# Nanobody mutations against a Clostridium heme-degrading domain-containing protein

The target is a heme-degrading domain-containing protein from an unclassified Clostridium.

Target sequence: MGEYERRLSELKQETEEIHFKRFLAEDAYKLGNRMVQAAMDKGVDLAVMIRVNQKMMFYFAFDGTDLNHERAVIRKSNVSDAFRCPSLKIFYELQQSGLTIKDRGRDPMEYLALGGAVPIYVEQAGIIGTICVSGMSHFEDHQFAVDCIKGYLAGSI

Starting nanobody, numbered sequentially: EVQLVESGGGLVQAGGSLRLSCAASGRTSRIYSVGWFRQAPGKERTFVARIIAATDRTYYADSVKGRFTISRDNAKNTVYLQMNSLKPEDTAIYYCAAKRLESLIKFKDYWGQGTQVTVSS

A model of the two together, with the target as the first chain:
């Protein structure tokens, strides 16, 4: 009981802290490229996707990824979009309840309830899209995305 | 490489007010957040308040909500903690901490030396 509640509480606080004042195509370009460079610096091969209102604004896939990674970022983003939260939150809720994404009324072929998709929250506009990665453990995928967003917010020019 | 210096602590009567300052110097760009933490004798350091640099959104521990206000003055590279309606249980060493981006995704926490706040009954 305590571990899933603690993780969910941490995710709530994290979500409330990673807000943008604005998020335009230029932000998707800059953030996406920072994420690619950060993956290069970390030595990991990822698929990286940014969507705004389901419009693909950025995509990059390293040579060590395959079509499963491409499908994963789409399917994780679908969870974040549908539930208006990080995909890792849905993972924990399903683990806690013993349910599947199908039990929540979603097609498992199109929805992947694993960490790695994080909403783009814009102040006064709400959630407008998703930032997503796949290629590590799904816990690491989530944390990488969050760290990149925080870094972008701190390092914004 | 960020240096943080707290000031404004001291002795105050219960119900009184103090304003703590945290002056930042050195590499003060790329700060994600600045916060206040406190440590009472024999206890763990605990969160008090935090401000997010990009948005100025503020967060407070439940024990200080409505009494303490965190704010900043960008021109002075200074973060403040206004403490009102002080209680004896607020007695602690208060630390300022900054979370700074050191690389694309790596953060480092920088801490001040602390300033003593003592609230007498």

Every structure and outcome here comes from computational prediction, with nothing measured at the bench.

## Y32->F/A53->V

Problem: The binder's Y32, in CDR1, hydrogen-bonds to the backbone of target E17 and touches K150. A53, in CDR2, has no consistent partner. What does Y32->F/A53->V do?

Solution: The variant comes out ahead in the prediction and becomes the working design. F32 gives up the hydrogen bond but touches target E17, K150 and L153, while V53 reaches G155. Added nonpolar contact probably helps, though either mutation could be responsible.

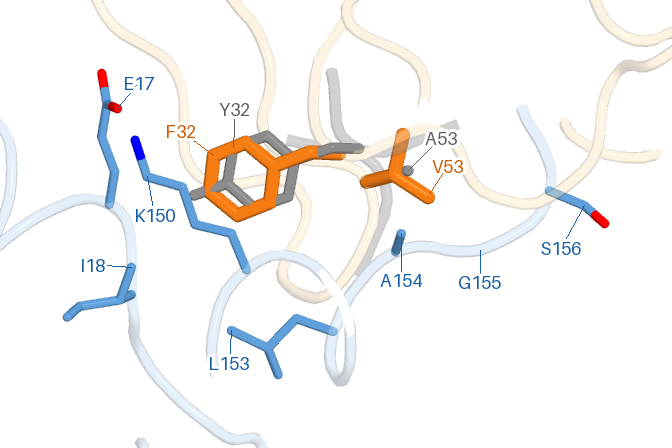
Y32->F/A53->V near target E17, K150, L153 and G155, with old side chains gray, new ones orange and target residues blue. The close-ups each come from a single predicted structure, whose polar contacts are dashed; the text follows the consensus of the predictions, so the two can differ.

## V53->N/A54->Y

Problem: In CDR2, V53 rests against target G155 and A54 against L153. How does V53->N/A54->Y fare?

Solution: It is a poorer predicted binder and is set aside. Y54 touches target F20, K21, L153 and I157 and forms a backbone hydrogen bond to K21, but N53 loses G155. That loss, or the cost of accommodating tyrosine, may outweigh the gains.

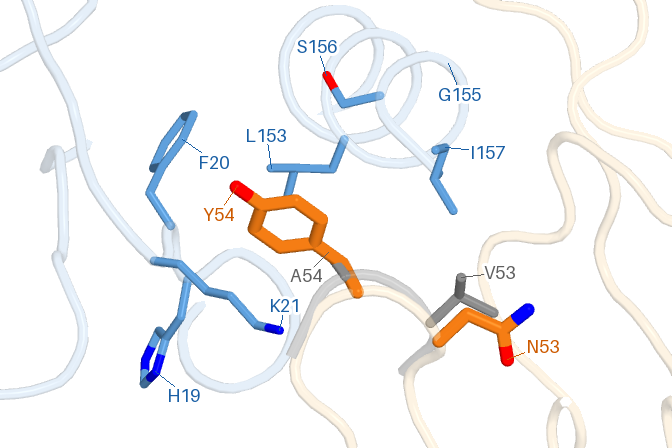
V53->N/A54->Y near target F20, K21, L153 and G155.

## I52->R

Problem: The binder's I52 lies against target E17. What happens when I52->R places a positive charge near this acid?

Solution: The mutation is expected to reduce affinity sharply and is dropped. No reliable binding pose emerges. The binder's R50 already pairs with E17, so a second arginine might crowd or repel it.

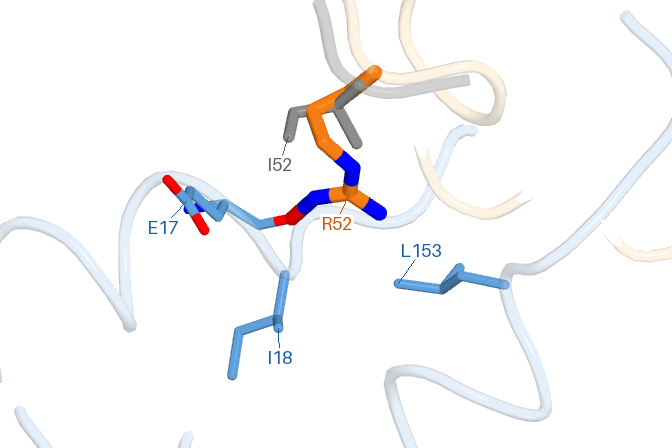
I52->R near target E17, I18 and L153.

## S29->F/R30->N/F32->Y

Problem: In CDR1, S29 grazes target G155 and S156. R30 hydrogen-bonds to G155, backbone to backbone, and sits near the like-charged target R34. F32 touches E17, K150 and L153. What follows from S29->F/R30->N/F32->Y?

Solution: This variant falls far behind in the prediction and is discarded. F29 still only grazes the target, N30 keeps the backbone bond, and Y32 regains its bond to E17. The binder's R57 loses a salt bridge to target E123, but the contacts do not clearly explain so large a drop.

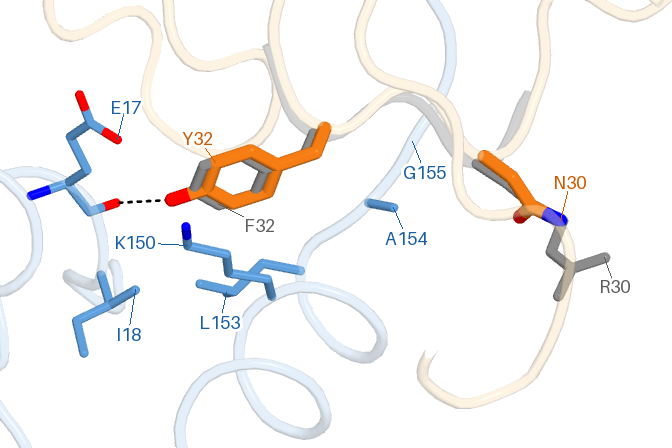
R30->N/F32->Y near target E17, K150, L153 and G155.

## T28->S

Problem: The backbone of T28, in CDR1, hydrogen-bonds to that of target I157. Does T28->S matter?

Solution: Predicted affinity is about unchanged, and the working design keeps T28. S28 has no lasting target contact, suggesting that this bond contributes little.

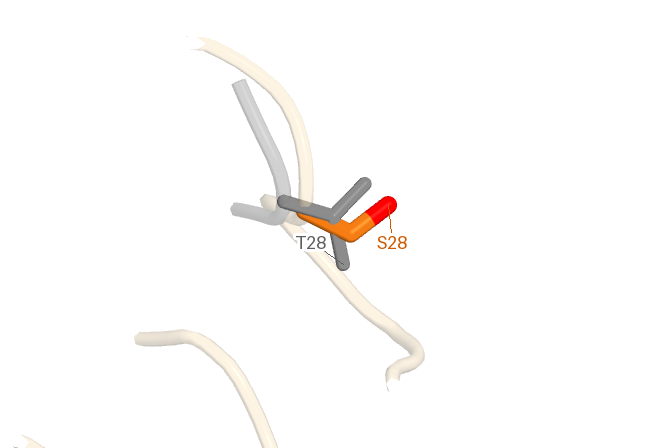
T28->S, with no target residue close enough to draw.

## F32->L/A54->R

Problem: The binder's F32 touches target E17, K150 and L153, and A54 also meets L153. What is the effect of F32->L/A54->R?

Solution: The result is a much poorer predicted binder, which is not kept. The prediction finds no dependable pose. Losing the flat ring or putting a long, charged side chain beside L153 could each disrupt the fit.

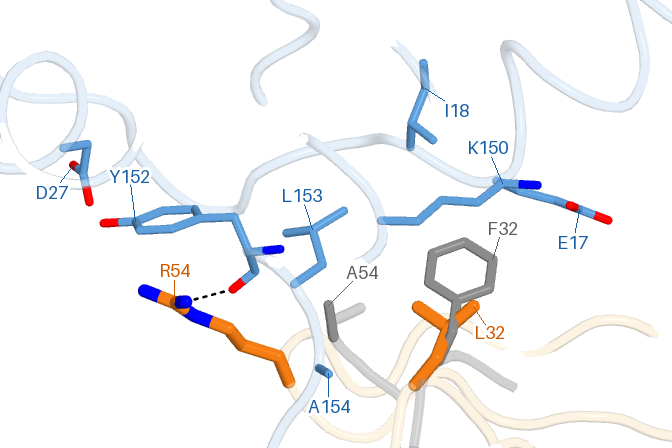
F32->L/A54->R near target E17, K150 and L153.

## I31->T/F32->T/F107->L

Problem: The binder's I31 touches target I157 and shares a backbone hydrogen bond with G155. F32 meets E17, K150 and L153, and F107, in CDR3, also meets K150. Where does I31->T/F32->T/F107->L rank?

Solution: It lands far behind in the prediction, so the working design stands. Its placement on the target is uncertain. Removing both rings from K150 plausibly costs nonpolar packing, although I31->T may contribute.

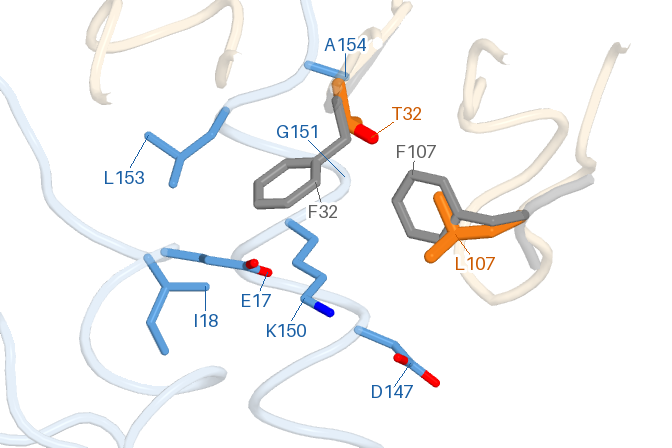
F32->T/F107->L laid onto the working design's pose, near target E17, K150 and L153.

## F32->Y/L104->A

Problem: L104, in CDR3, lies against target R34, Q37 and A38, while F32 contacts E17, K150 and L153. How does F32->Y/L104->A compare?

Solution: A large reduction in affinity is expected, and neither mutation is kept. Y32 retains those neighbors and hydrogen-bonds to the E17 backbone, but A104 reaches only A38. Lost coverage of that helix is a likely cause, though the tyrosine may share responsibility.

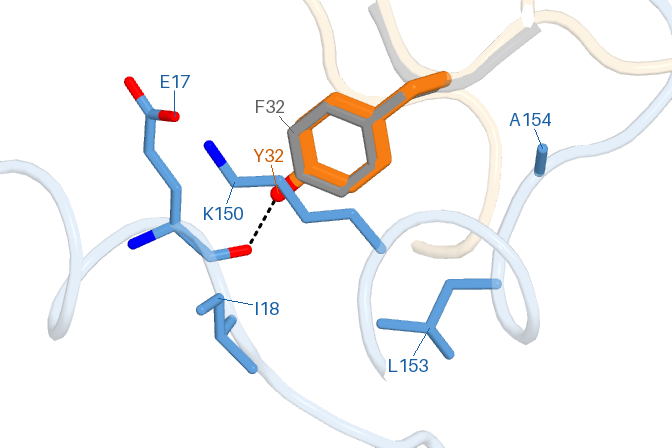
F32->Y near target E17, K150 and L153.

## R30->Y/L104->D

Problem: The binder's R30 bonds to the backbone of target G155 and lies near target R34, which L104 touches along with Q37 and A38. What does R30->Y/L104->D bring?

Solution: This much poorer predicted binder is set aside. Y30 touches G155 without the hydrogen bond. D104 keeps A38 but loses R34 and Q37 and meets target D41, where charge repulsion may add to the damage.

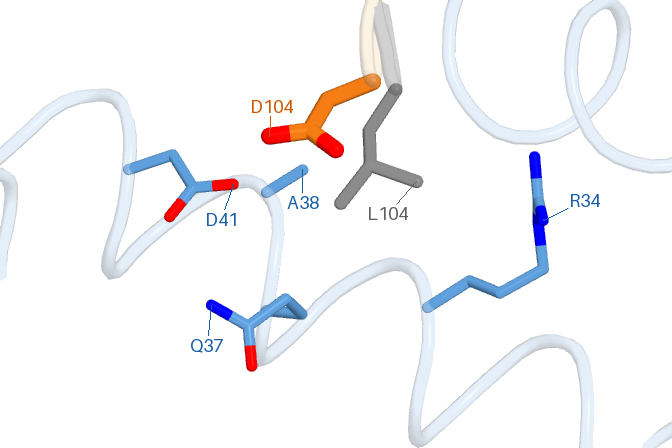
L104->D near target R34, Q37, A38 and D41.

## L104->P

Problem: The binder's L104 spans target R34, Q37 and A38. What happens with L104->P alone?

Solution: The variant comes out far behind in the prediction, and leucine stays. P104 touches only A38. A change here is thus sufficient for a large predicted loss, probably through shorter reach, though proline may also constrain the loop.

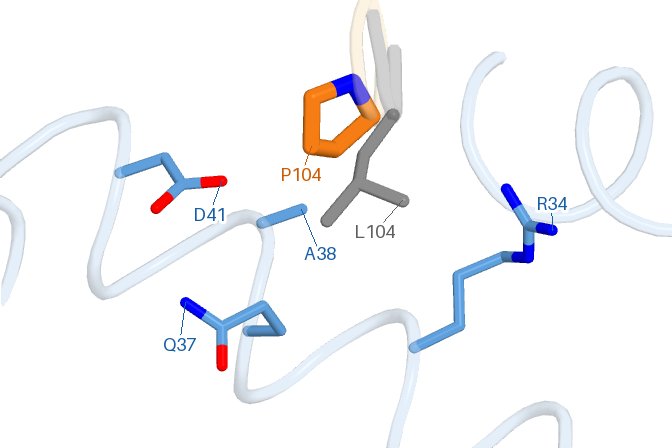
L104->P near target R34, Q37 and A38.

## L104->E

Problem: Of L104's target neighbors, R34 is positive while Q37 and A38 are uncharged. How does L104->E do?

Solution: It is expected to reduce affinity greatly and is dropped. E104 forms a salt bridge with R34 and touches A38, but loses Q37. Together with the alanine, aspartate and proline variants, this suggests that the site favors nonpolar bulk, which an ion pair does not replace.

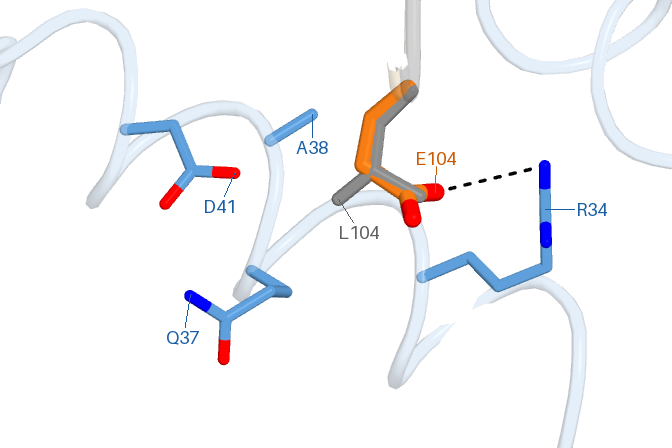
L104->E near target R34, Q37, A38 and D41.

## I52->Y

Problem: The binder's I52 offers target E17 only nonpolar contact. What changes with I52->Y?

Solution: The two designs are about level in the prediction, so I52 remains. Y52 touches and hydrogen-bonds to E17, and the binder's R57 gains a salt bridge to E16. However, R50 loses its bridge to E17 and Y59 loses its hold on E16, so the changes seem to cancel.

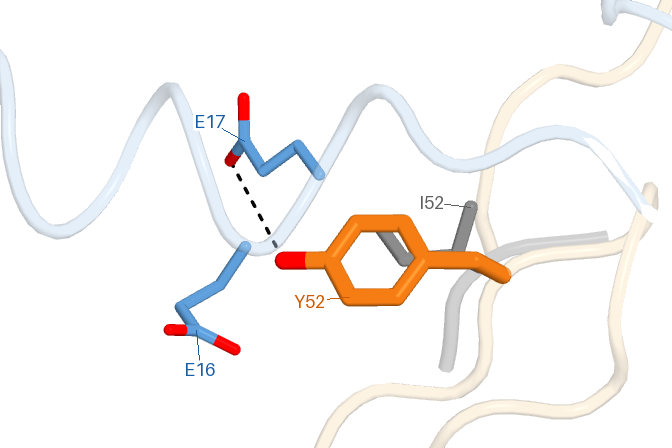
I52->Y near target E16 and E17.

## Y59->F

Problem: Y59, in CDR2, lies against target E16 and E17 and hydrogen-bonds to the E16 backbone. What does removing its hydroxyl with Y59->F do?

Solution: The mutation is expected to enhance affinity and joins the working design. F59 keeps both neighbors without the hydrogen bond, while the binder's R57 loses its salt bridge to E123. Perhaps the hydroxyl's bond did not repay the cost of shedding water; the contacts alone do not explain the gain.

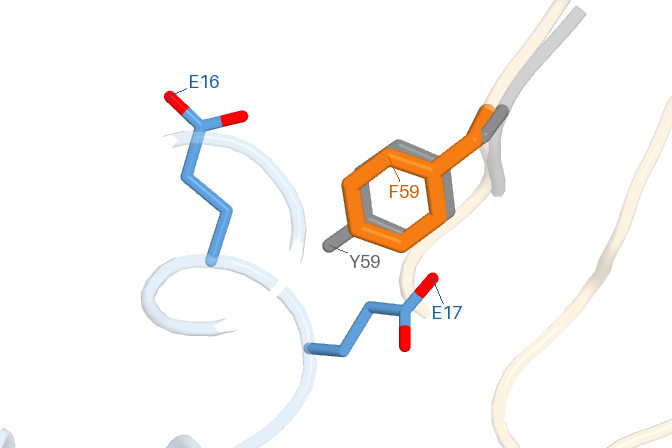
Y59->F near target E16 and E17.

## I52->L/I105->M

Problem: The binder's I52 touches target E17, and I105, in CDR3, sits among A38, F144, D147 and C148. How does I52->L/I105->M fare?

Solution: It comes out behind in the prediction and is not kept. L52 still touches E17, and M105 retains all its neighbors except A38. The stiffer, branched isoleucines may fit better, but the two effects cannot be separated.

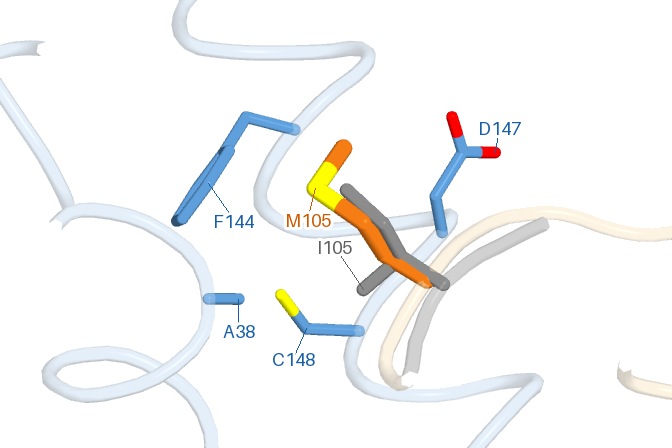
I105->M near target A38, F144, D147 and C148.

## R30->N/R50->K/L101->V

Problem: The binder's R30 now only brushes target A154 and S156. R50 forms a salt bridge with E17, and L101, in CDR3, touches G151 and A154. What comes of R30->N/R50->K/L101->V?

Solution: The variant is a better predicted binder and becomes the working design. K50 keeps the bridge and also nestles against E17, while V101 touches only G151. The binder's T28, N30 and I31 make backbone hydrogen bonds to target G155 or I157, although I105 loses A38. CDR1 may sit better against the target's tail, but no single mutation can take the credit.

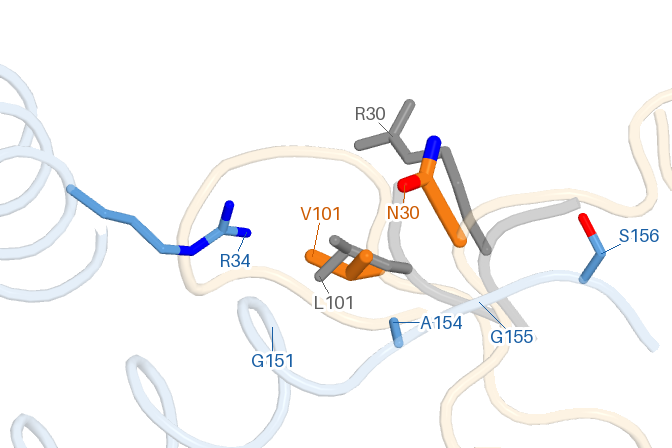
R30->N/L101->V near target R34, G151, A154 and G155.

## What the predictions favor

The best design overall carries R30->N/Y32->F/R50->K/A53->V/Y59->F/L101->V and is a far better predicted binder than the starting nanobody, with a confidently modelled interface.

Its sequence: EVQLVESGGGLVQAGGSLRLSCAASGRTSNIFSVGWFRQAPGKERTFVAKIIVATDRTFYADSVKGRFTISRDNAKNTVYLQMNSLKPEDTAIYYCAAKRVESLIKFKDYWGQGTQVTVSS

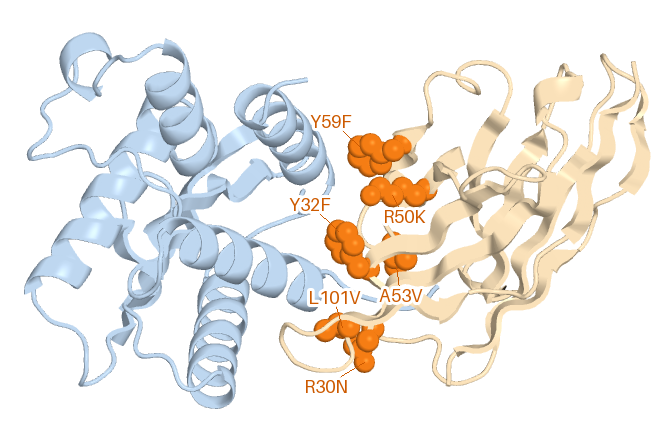
The final complex, with the target pale blue, the binder pale orange and side chains that differ from the start as orange spheres.

The predictions favor leucine at binder position 104, covering target R34, Q37 and A38, and phenylalanine at 59, against E16 and E17. Target E17 suits a positive partner at 50 and an uncharged isoleucine or tyrosine at 52.

Evidence from combined mutations also favors phenylalanines at 32 and 107 beside target K150, compact nonpolar residues at 53 and 54 against G155 and L153, and isoleucine at 105 near F144 and C148. CDR1 holds the target's G155 to I157 tail largely through backbone hydrogen bonds.

The predictions argue against shortening or acidifying position 104, placing arginine at 52, and giving up the ring at 32, although that last change never appears alone. An added hydrogen bond or salt bridge is no guarantee of higher predicted affinity, especially when it costs nonpolar contact.